# Nanobody substitutions against an AMP-binding enzyme domain

The target is a Pseudomonadota protein annotated as "AMP-binding enzyme C-terminal domain-containing protein".

Target sequence: MIISGGYNVYPKEVEDILNELNQIDETAVFGIPDNDLGERVAAAIVMVKNEQFNQVEIETFVNNKLARYKQPRRYVVLDSLPRNTMGKVQKNELRSKFSRP

Starting nanobody, numbered sequentially along its chain: QVQLQESGGGLVQAGGSLRLSCAASGSKVSAYTNGWYRQAPGKQRELLASISNTGSTNYADSVKDRFTISRDNAKNTVYLQINSLKPEDTAVYYCNSQRGSRRLGLLDYWGQGTQVTVSS

Modelled complex:
């Protein structure tokens, strides 16, 4: 659960919306520190092979489906999501890598 | 299709060192969580070390002071430096690459292995 501006944001709800896009292979939604909000919503995106990342297109889709406070305020494009040897996505590694100092 | 080929094994005296290599083709090693495992005769395969696609490493307690995993993206190769070898380290050593895909599930690739034999 992410707490952004006093609102509860559930990563799975946001991930489920992003996963409706056929050009996205995987997504992981996580919170990163924000001076104004406490946390802001971030999304790591893995594109389907040969699909190009288009942030405006993705944001347009998300804007029609999610309330503004749930929408990712940062997108990062990765070749793959970090996983442990059991195959589980390691959101702590995403937060560590993409949090600002 | 991802293919993994281990090399660098062999016979070494106790106290010696080897560097094992896992050369990958068909994809970039930096897109995977890479692991090194070993299996001695009659024993279960055990995880020794892993390196995630973000560079985070993890080690089994039994080897953490003696073994080092690393990755060279330019050579598309994952390494295991194995130092202060003991006869108990004798095993076949395997590299592994794992990646998730929403369409295909967990993708899991193994090399054929390289033998390490440590003489007393």
């Amino acid at each position: 659960m992410i707490i952004s501006g006093g609102y509860n944001v559930y990563p799975k709800e946001v991930e489920d919306i992003l996963n409706e896009l056929n050009q996205i292979d995987e997504t992981a939604v996580f919170g990163i520190p924000d001076n104004d909000l406490g946390e802001r919503v971030a999304a790591a995106i893995v594109m389907v092979k040969n699909e190009q990342f288009n942030q405006v297109e993705i944001e347009t889709f998300v804007n029609n489906k999610l309330a503004r406070y749930k929408q990712p305020r940062r997108y990062v494009v990765l070749d793959s999501l970090p996983r442990n040897t059991m195959g589980k996505v390691q959101k702590n590694e995403l937060r560590s890598k993409f949090s600002r100092p | 299709q991802v293919q993994l080929q281990e090399s660098g094994g062999g016979l070494v005296q106790a106290g010696g060192s080897l560097r094992l290599s896992c050369a990958a083709s068909g994809s970039k090693v930096s897109a995977y969580t890479n692991g090194w495992y070993r299996q001695a005769p009659g024993k279960q395969r055990e995880l020794l070390a892993s390196i995630s696609n973000t560079g985070s490493t993890n080690y089994a307690d039994s080897v953490k002071d003696r073994f080092t995993i690393s990755r060279d993206n330019a050579k598309n190769t994952v390494y295991l430096q194995i130092n202060s070898l003991k006869p108990e380290d004798t095993a076949v050593y395997y590299c592994n690459s794992q990646r998730g895909s929403r369409r295909l599930g967990l993708l899991d690739y193994w090399g054929q292995g390289t033998q390490v034999t440590v003489s007393s």

All structures and binding effects described here are computed, and none has been measured.

## 1. A31L

The CDR1 substitution A31L is predicted to diminish binding relative to the starting design, which is the current lead. The nanobody's Ala31 hydrogen-bonds through its backbone to Ser80 in a target loop. Leucine keeps that backbone, yet the variant cannot be placed reliably on the target. A bulkier side chain may prevent the close approach this bond requires.

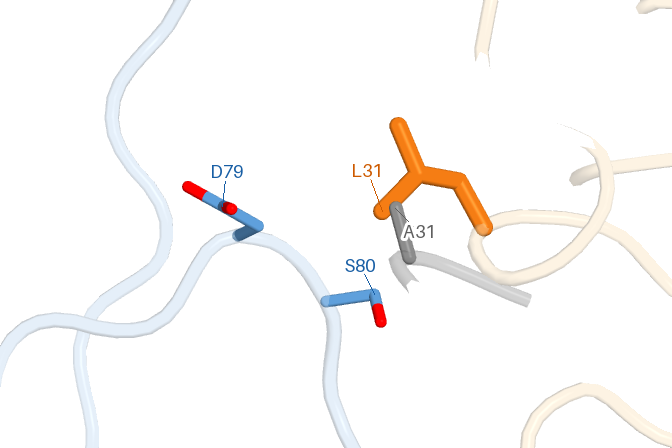
A31L beside target Asp79 and Ser80, with the old side chain gray, the new one orange and target residues blue. Throughout, dashed lines are the polar contacts of just the one model drawn; the text counts only contacts that most of the models share.

## 2. R102F

In CDR3, R102F is computed to be unfavorable. The nanobody's Arg102 hydrogen-bonds to the backbones of target Asn19, Ile24 and Asp25. It also packs against Asn19 and bonds to its side chain, while its own backbone bonds to Asp25. Phenylalanine has no side-chain donors to replace arginine's, which may explain why the binding pose becomes uncertain.

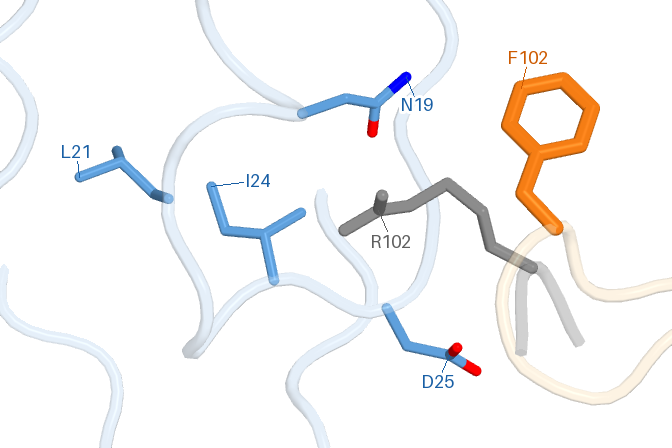
R102F overlaid on the earlier design's pose, with target Asn19, Leu21, Ile24 and Asp25.

## 3. S56I and N58D

Together, S56I and N58D in CDR2 are predicted to be neutral. Ile56 rests against Glu93 on a target helix, as serine did, and neither asparagine nor aspartate at 58 makes a lasting target contact. The contacts are much the same, and the current lead stays.

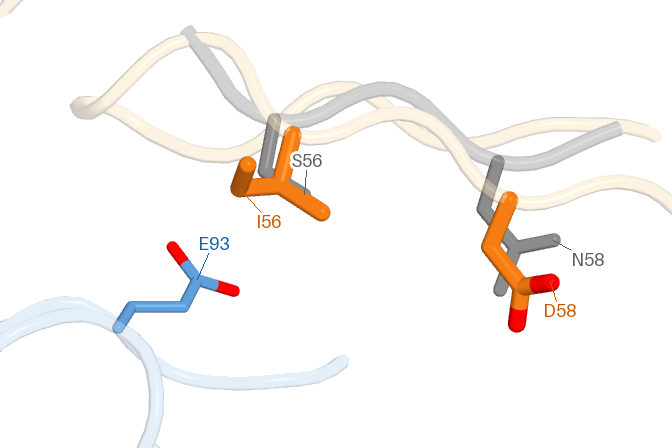
S56I and N58D, shown with target Glu93.

## 4. R99Q

With R99Q in CDR3, the nanobody is less likely to bind, by the model. Arg99 hydrogen-bonds to the backbone of target Asp79, whereas the glutamine variant has no dependable pose. Glutamine can donate hydrogen bonds too, so arginine's longer reach or its positive charge near an acidic residue may be what matters.

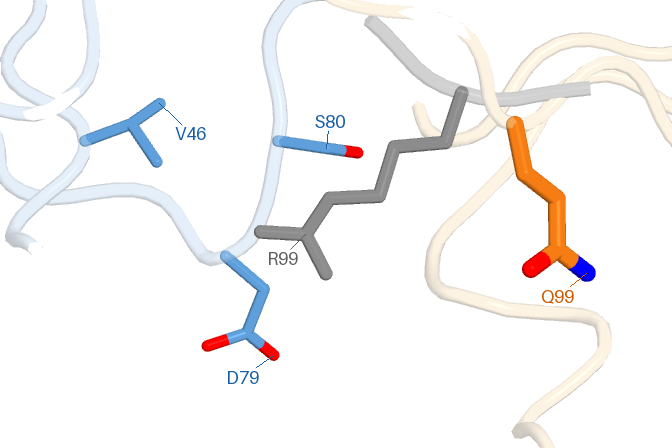
R99Q near target Val46, Asp79 and Ser80.

## 5. Y32A

Y32A in CDR1 is predicted to be harmful. Tyr32 only grazes target Ser80, so direct contacts do little to explain why the alanine variant's placement is uncertain. The ring may support the nanobody's own loops.

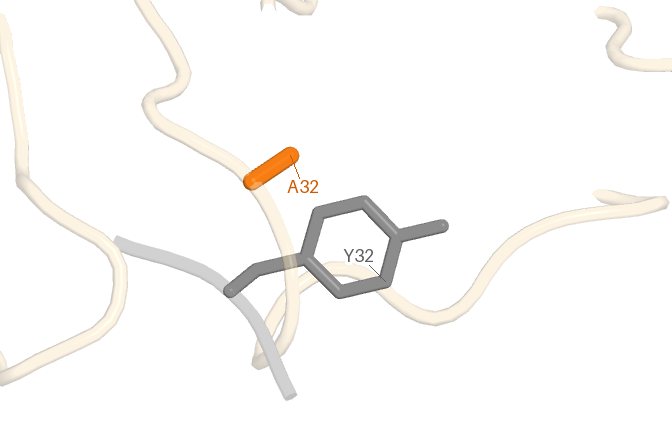
Y32A, with no target residue close enough to be drawn.

## 6. S101F and L106H

The CDR3 pair S101F and L106H is predicted to be deleterious. In the current lead, Ser101 hydrogen-bonds to Asp25 on a target strand, and Leu106 packs against target Gly87. The variant removes the hydroxyl and makes the packing residue more polar. Either change could account for its lack of a clear pose.

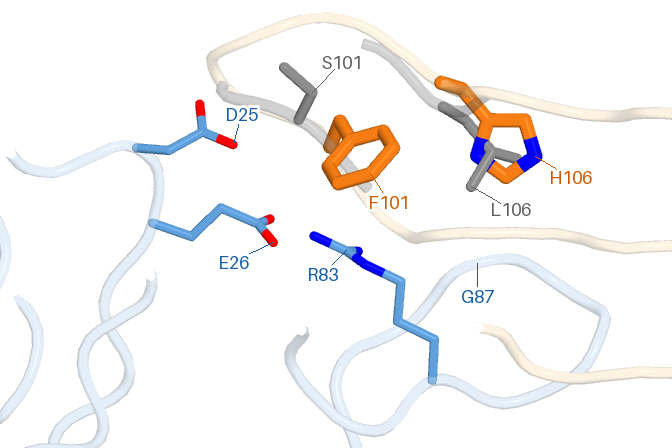
S101F and L106H overlaid on the earlier design's pose, with target Asp25, Glu26, Arg83 and Gly87.

## 7. N53S

N53S in CDR2 is predicted to boost binding, and this variant becomes the current lead. Asn53 hydrogen-bonded to both the backbone and side chain of target Ser80 and packed against Pro82. Ser53 merely brushes target Ser80, Leu81 and Pro82.

The contacts do not explain the gain, since hydrogen bonds are lost. Perhaps a smaller residue lets CDR2 settle more comfortably against this target loop.

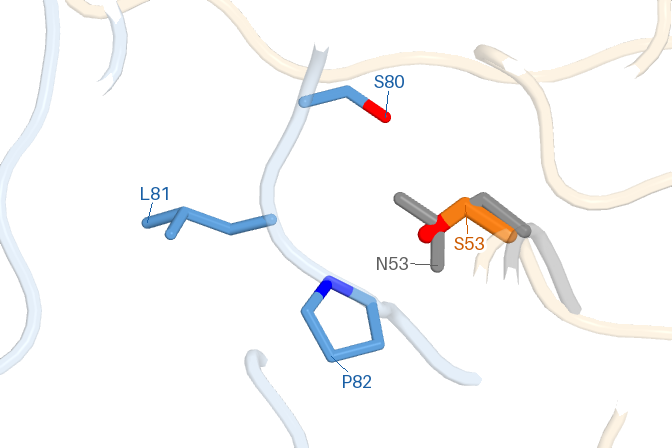
N53S beside target Ser80, Leu81 and Pro82.

## 8. G100P and R102W

Combining G100P with R102W in CDR3 is computed to be strongly unfavorable, and no reliable pose emerges. The nanobody's Gly100 lightly touches target Glu26 and Arg83, and proline would restrict the backbone there. Tryptophan, with a single side-chain donor, is unlikely to reproduce Arg102's bonds to the target backbone at Asn19, Ile24 and Asp25. The two effects cannot be separated.

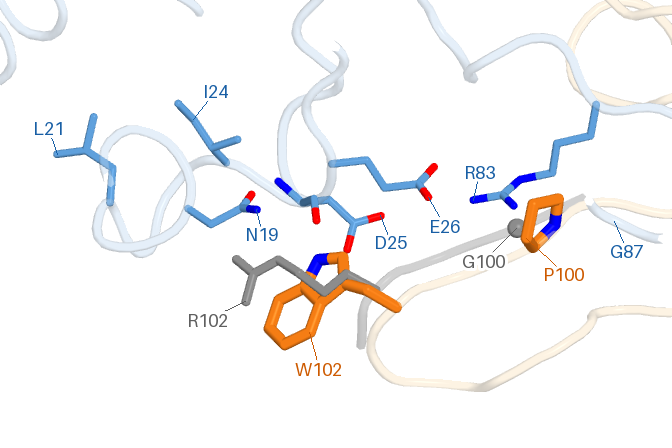
G100P and R102W overlaid on the earlier design's pose, with target residues including Asn19, Asp25, Glu26 and Arg83.

## 9. S56N and R103Q

S56N in CDR2 with R103Q in CDR3 is predicted to diminish binding sharply. In the current lead, Ser56 lies against target Glu93. The nanobody's Arg103 hydrogen-bonds to the backbone of target Asn22, packs on Val48 and bonds through its own backbone to Asp25.

The variant's position on the target is unresolved. Position 56 accepted isoleucine earlier, which casts suspicion on the lost arginine, but neither substitution is tested alone.

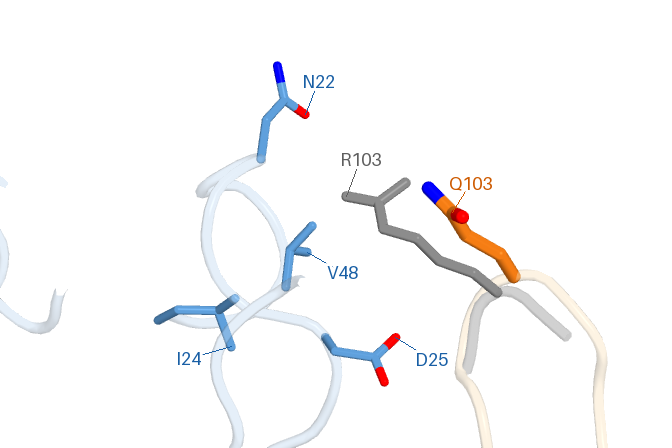
R103Q near target Asn22, Ile24, Asp25 and Val48.

## 10. S101I and R102L

A nanobody carrying S101I and R102L is far less likely to bind, by the model. Two neighboring polar side chains in CDR3 become hydrocarbons, unable to make Ser101's bond to target Asp25 or Arg102's bonds to the nearby target backbone. No convincing pose remains, plausibly because these target groups are left without partners.

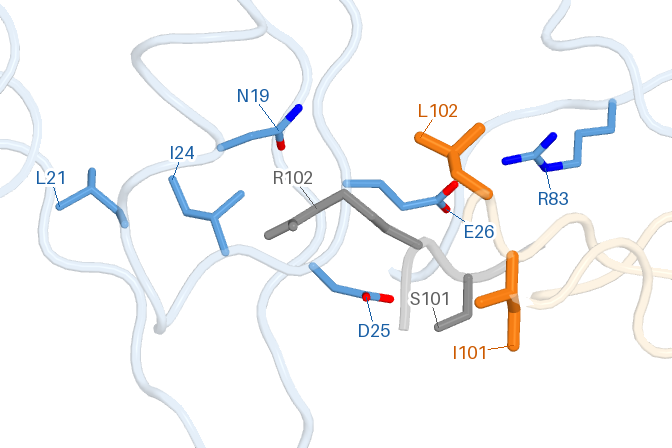
S101I and R102L overlaid on the earlier design's pose, with target residues including Asn19, Ile24 and Asp25.

## 11. G100E and R102L

G100E together with R102L is predicted to be highly deleterious. Arg102's side-chain bonds are again removed, and glutamate adds bulk and negative charge where Gly100 skimmed target Glu26 and Arg83. Repulsion from Glu26 could contribute, but with the pose in doubt and two changes present, that is conjecture.

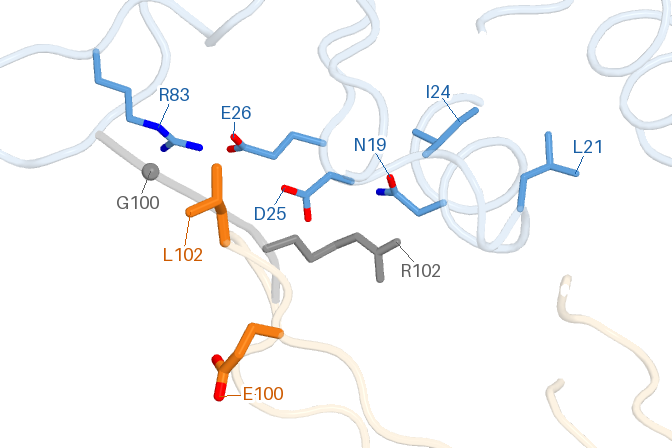
G100E and R102L near target residues including Asn19, Asp25, Glu26 and Arg83.

## 12. S52T and S56I

In CDR2, S52T plus S56I is predicted to be beneficial, and both substitutions join Ser53 in the current lead. Thr52 preserves serine's hydrogen bond to target Glu93 and now packs against that residue too. Ile56 leans on Glu93 as Ser56 did.

Threonine's extra methyl group offers packing without sacrificing the hydroxyl. That is a plausible source of the gain, especially as S56I was part of a neutral pair earlier, but no variant isolates it.

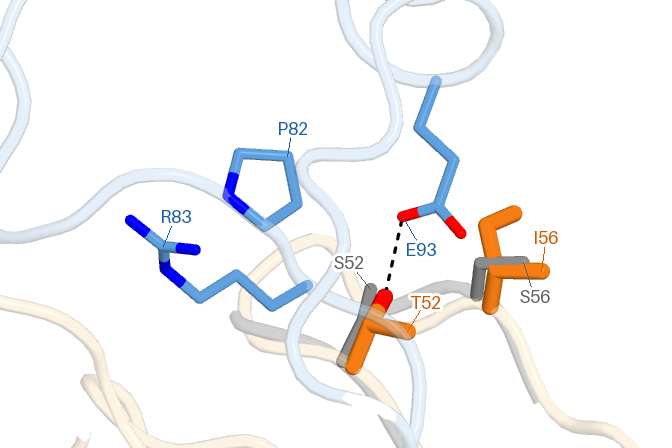
S52T and S56I near target Pro82, Arg83 and Glu93.

## 13. S53N and G100F

The pairing of S53N in CDR2 and G100F in CDR3 is predicted to be very harmful, leaving no trustworthy pose. Position 53, in light contact with target Ser80 to Pro82, reverts to the asparagine that was less favored earlier. Phenylalanine puts a large ring where Gly100 just reached target Glu26 and Arg83. Asn53 allowed a defined pose in the starting design, so crowding or lost flexibility at 100 may add to the damage.

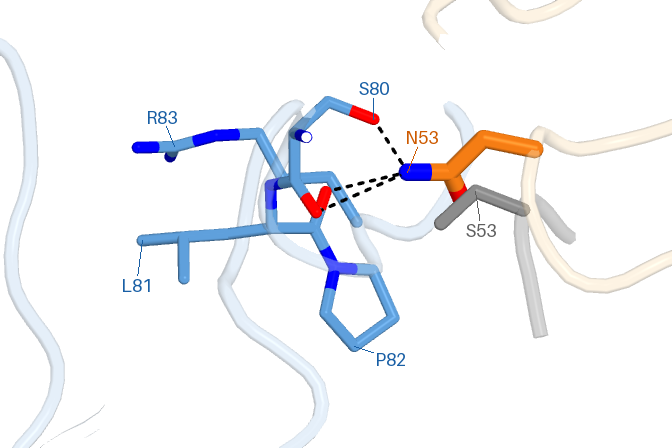
S53N beside target Ser80, Leu81, Pro82 and Arg83.

## 14. T54L and I56Y

T54L with I56Y in CDR2 is computed to be favorable, and both are carried forward in the current lead. Thr54 packed on target Pro82 and hydrogen-bonded to Glu93. Leu54 gives up that bond but packs against Pro82, Glu93 and Leu94, bridging the target's loop and helix. Tyr56 takes over isoleucine's contact with Glu93.

Proline, leucine and the hydrocarbon stem of glutamate offer a nonpolar surface that should suit leucine, while Thr52 still partners the Glu93 carboxylate. The predicted gain nevertheless belongs to the pair.

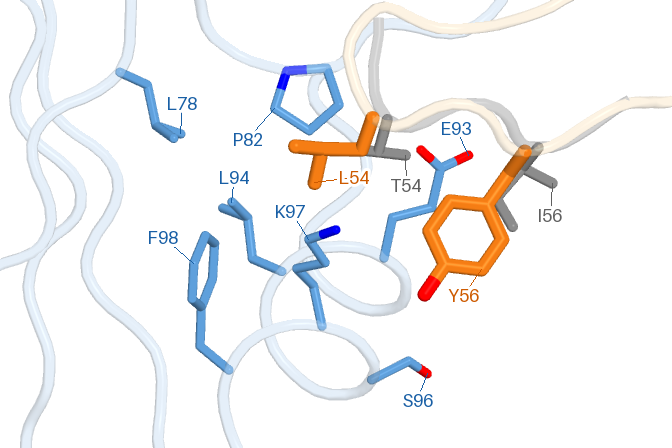
T54L and I56Y with target residues including Pro82, Glu93, Leu94, Lys97 and Phe98.

## 15. R102L

On its own, R102L is predicted to diminish binding. This time the pose holds, which shows what is lost. The nanobody's Leu102 still packs against target Asn19, but the hydrogen bonds to the backbones of Asn19, Ile24 and Asp25 disappear, as does the bond from its own backbone to Asp25. Packing alone appears to be a poor substitute for arginine's polar network.

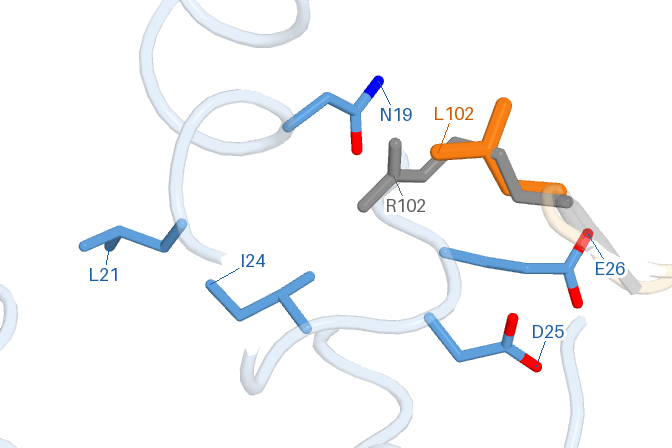
R102L near target Asn19, Leu21, Ile24, Asp25 and Glu26.

## 16. L54T and S101I

Binding is predicted to diminish greatly with L54T in CDR2 and S101I in CDR3. The variant gives up Leu54, which packed on target Pro82, Glu93 and Leu94, along with the Ser101 hydroxyl that bonded to Asp25. Its pose is uncertain. Earlier leads accommodated Thr54, which hints that losing Ser101 matters, although both changes may contribute.

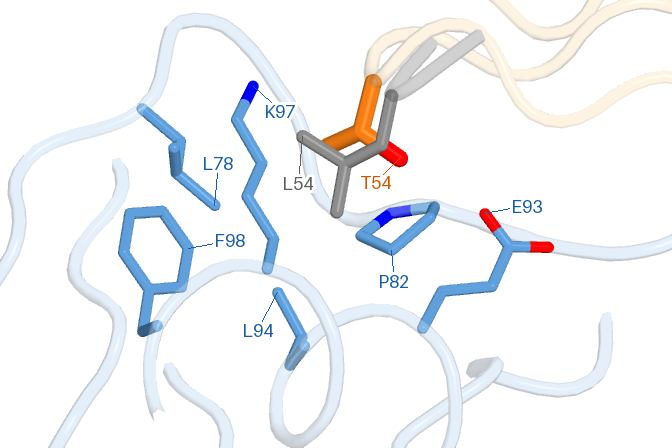
L54T near target residues including Pro82, Glu93 and Leu94.

## The final design and what the target wants

The best design overall is variant 14, which differs from the start by S52T, N53S, T54L and S56Y, all in CDR2. It is predicted to bind far better than the starting nanobody, with a confidently modelled interface.

Final sequence: QVQLQESGGGLVQAGGSLRLSCAASGSKVSAYTNGWYRQAPGKQRELLASITSLGYTNYADSVKDRFTISRDNAKNTVYLQINSLKPEDTAVYYCNSQRGSRRLGLLDYWGQGTQVTVSS

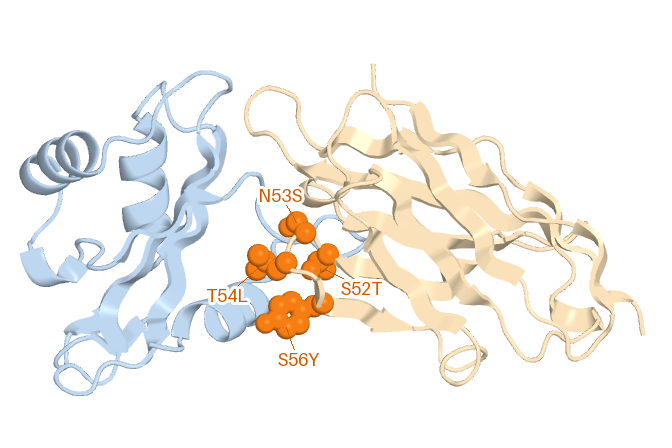
The final complex, with the target pale blue, the nanobody pale orange and side chains that differ from the start as orange spheres.

Around target Pro82, Glu93 and Leu94, the predictions favor more packing from CDR2 with a hydrogen bond retained. The preferred combination is a hydroxyl-bearing threonine at 52, a small serine at 53, a nonpolar leucine at 54 and tyrosine at 56.

Around target Asn19, Ile24 and Asp25, they favor hydrogen-bond donors in CDR3. Arg102 has the clearest support, since both phenylalanine and leucine are predicted to be harmful as single substitutions. Ser101, Gly100 and Arg103 also look worth keeping, though they were changed only in pairs.

Along the target loop from Asp79 to Gly87, the predictions favor a small Ala31, an aromatic Tyr32 and a long, positive Arg99. The nanobody's Thr33 and Gln98 bond to the backbones of target Arg83 and Thr85, while its framework Leu47 and CDR3 Leu106 pack on Thr85 and Gly87. None of these last four was varied alone.

The changes to avoid, by the model, are adding bulk at 31, trimming 32 or 99, replacing the glycine at 100, and trading the polar side chains at 101 and 102 for hydrophobic ones.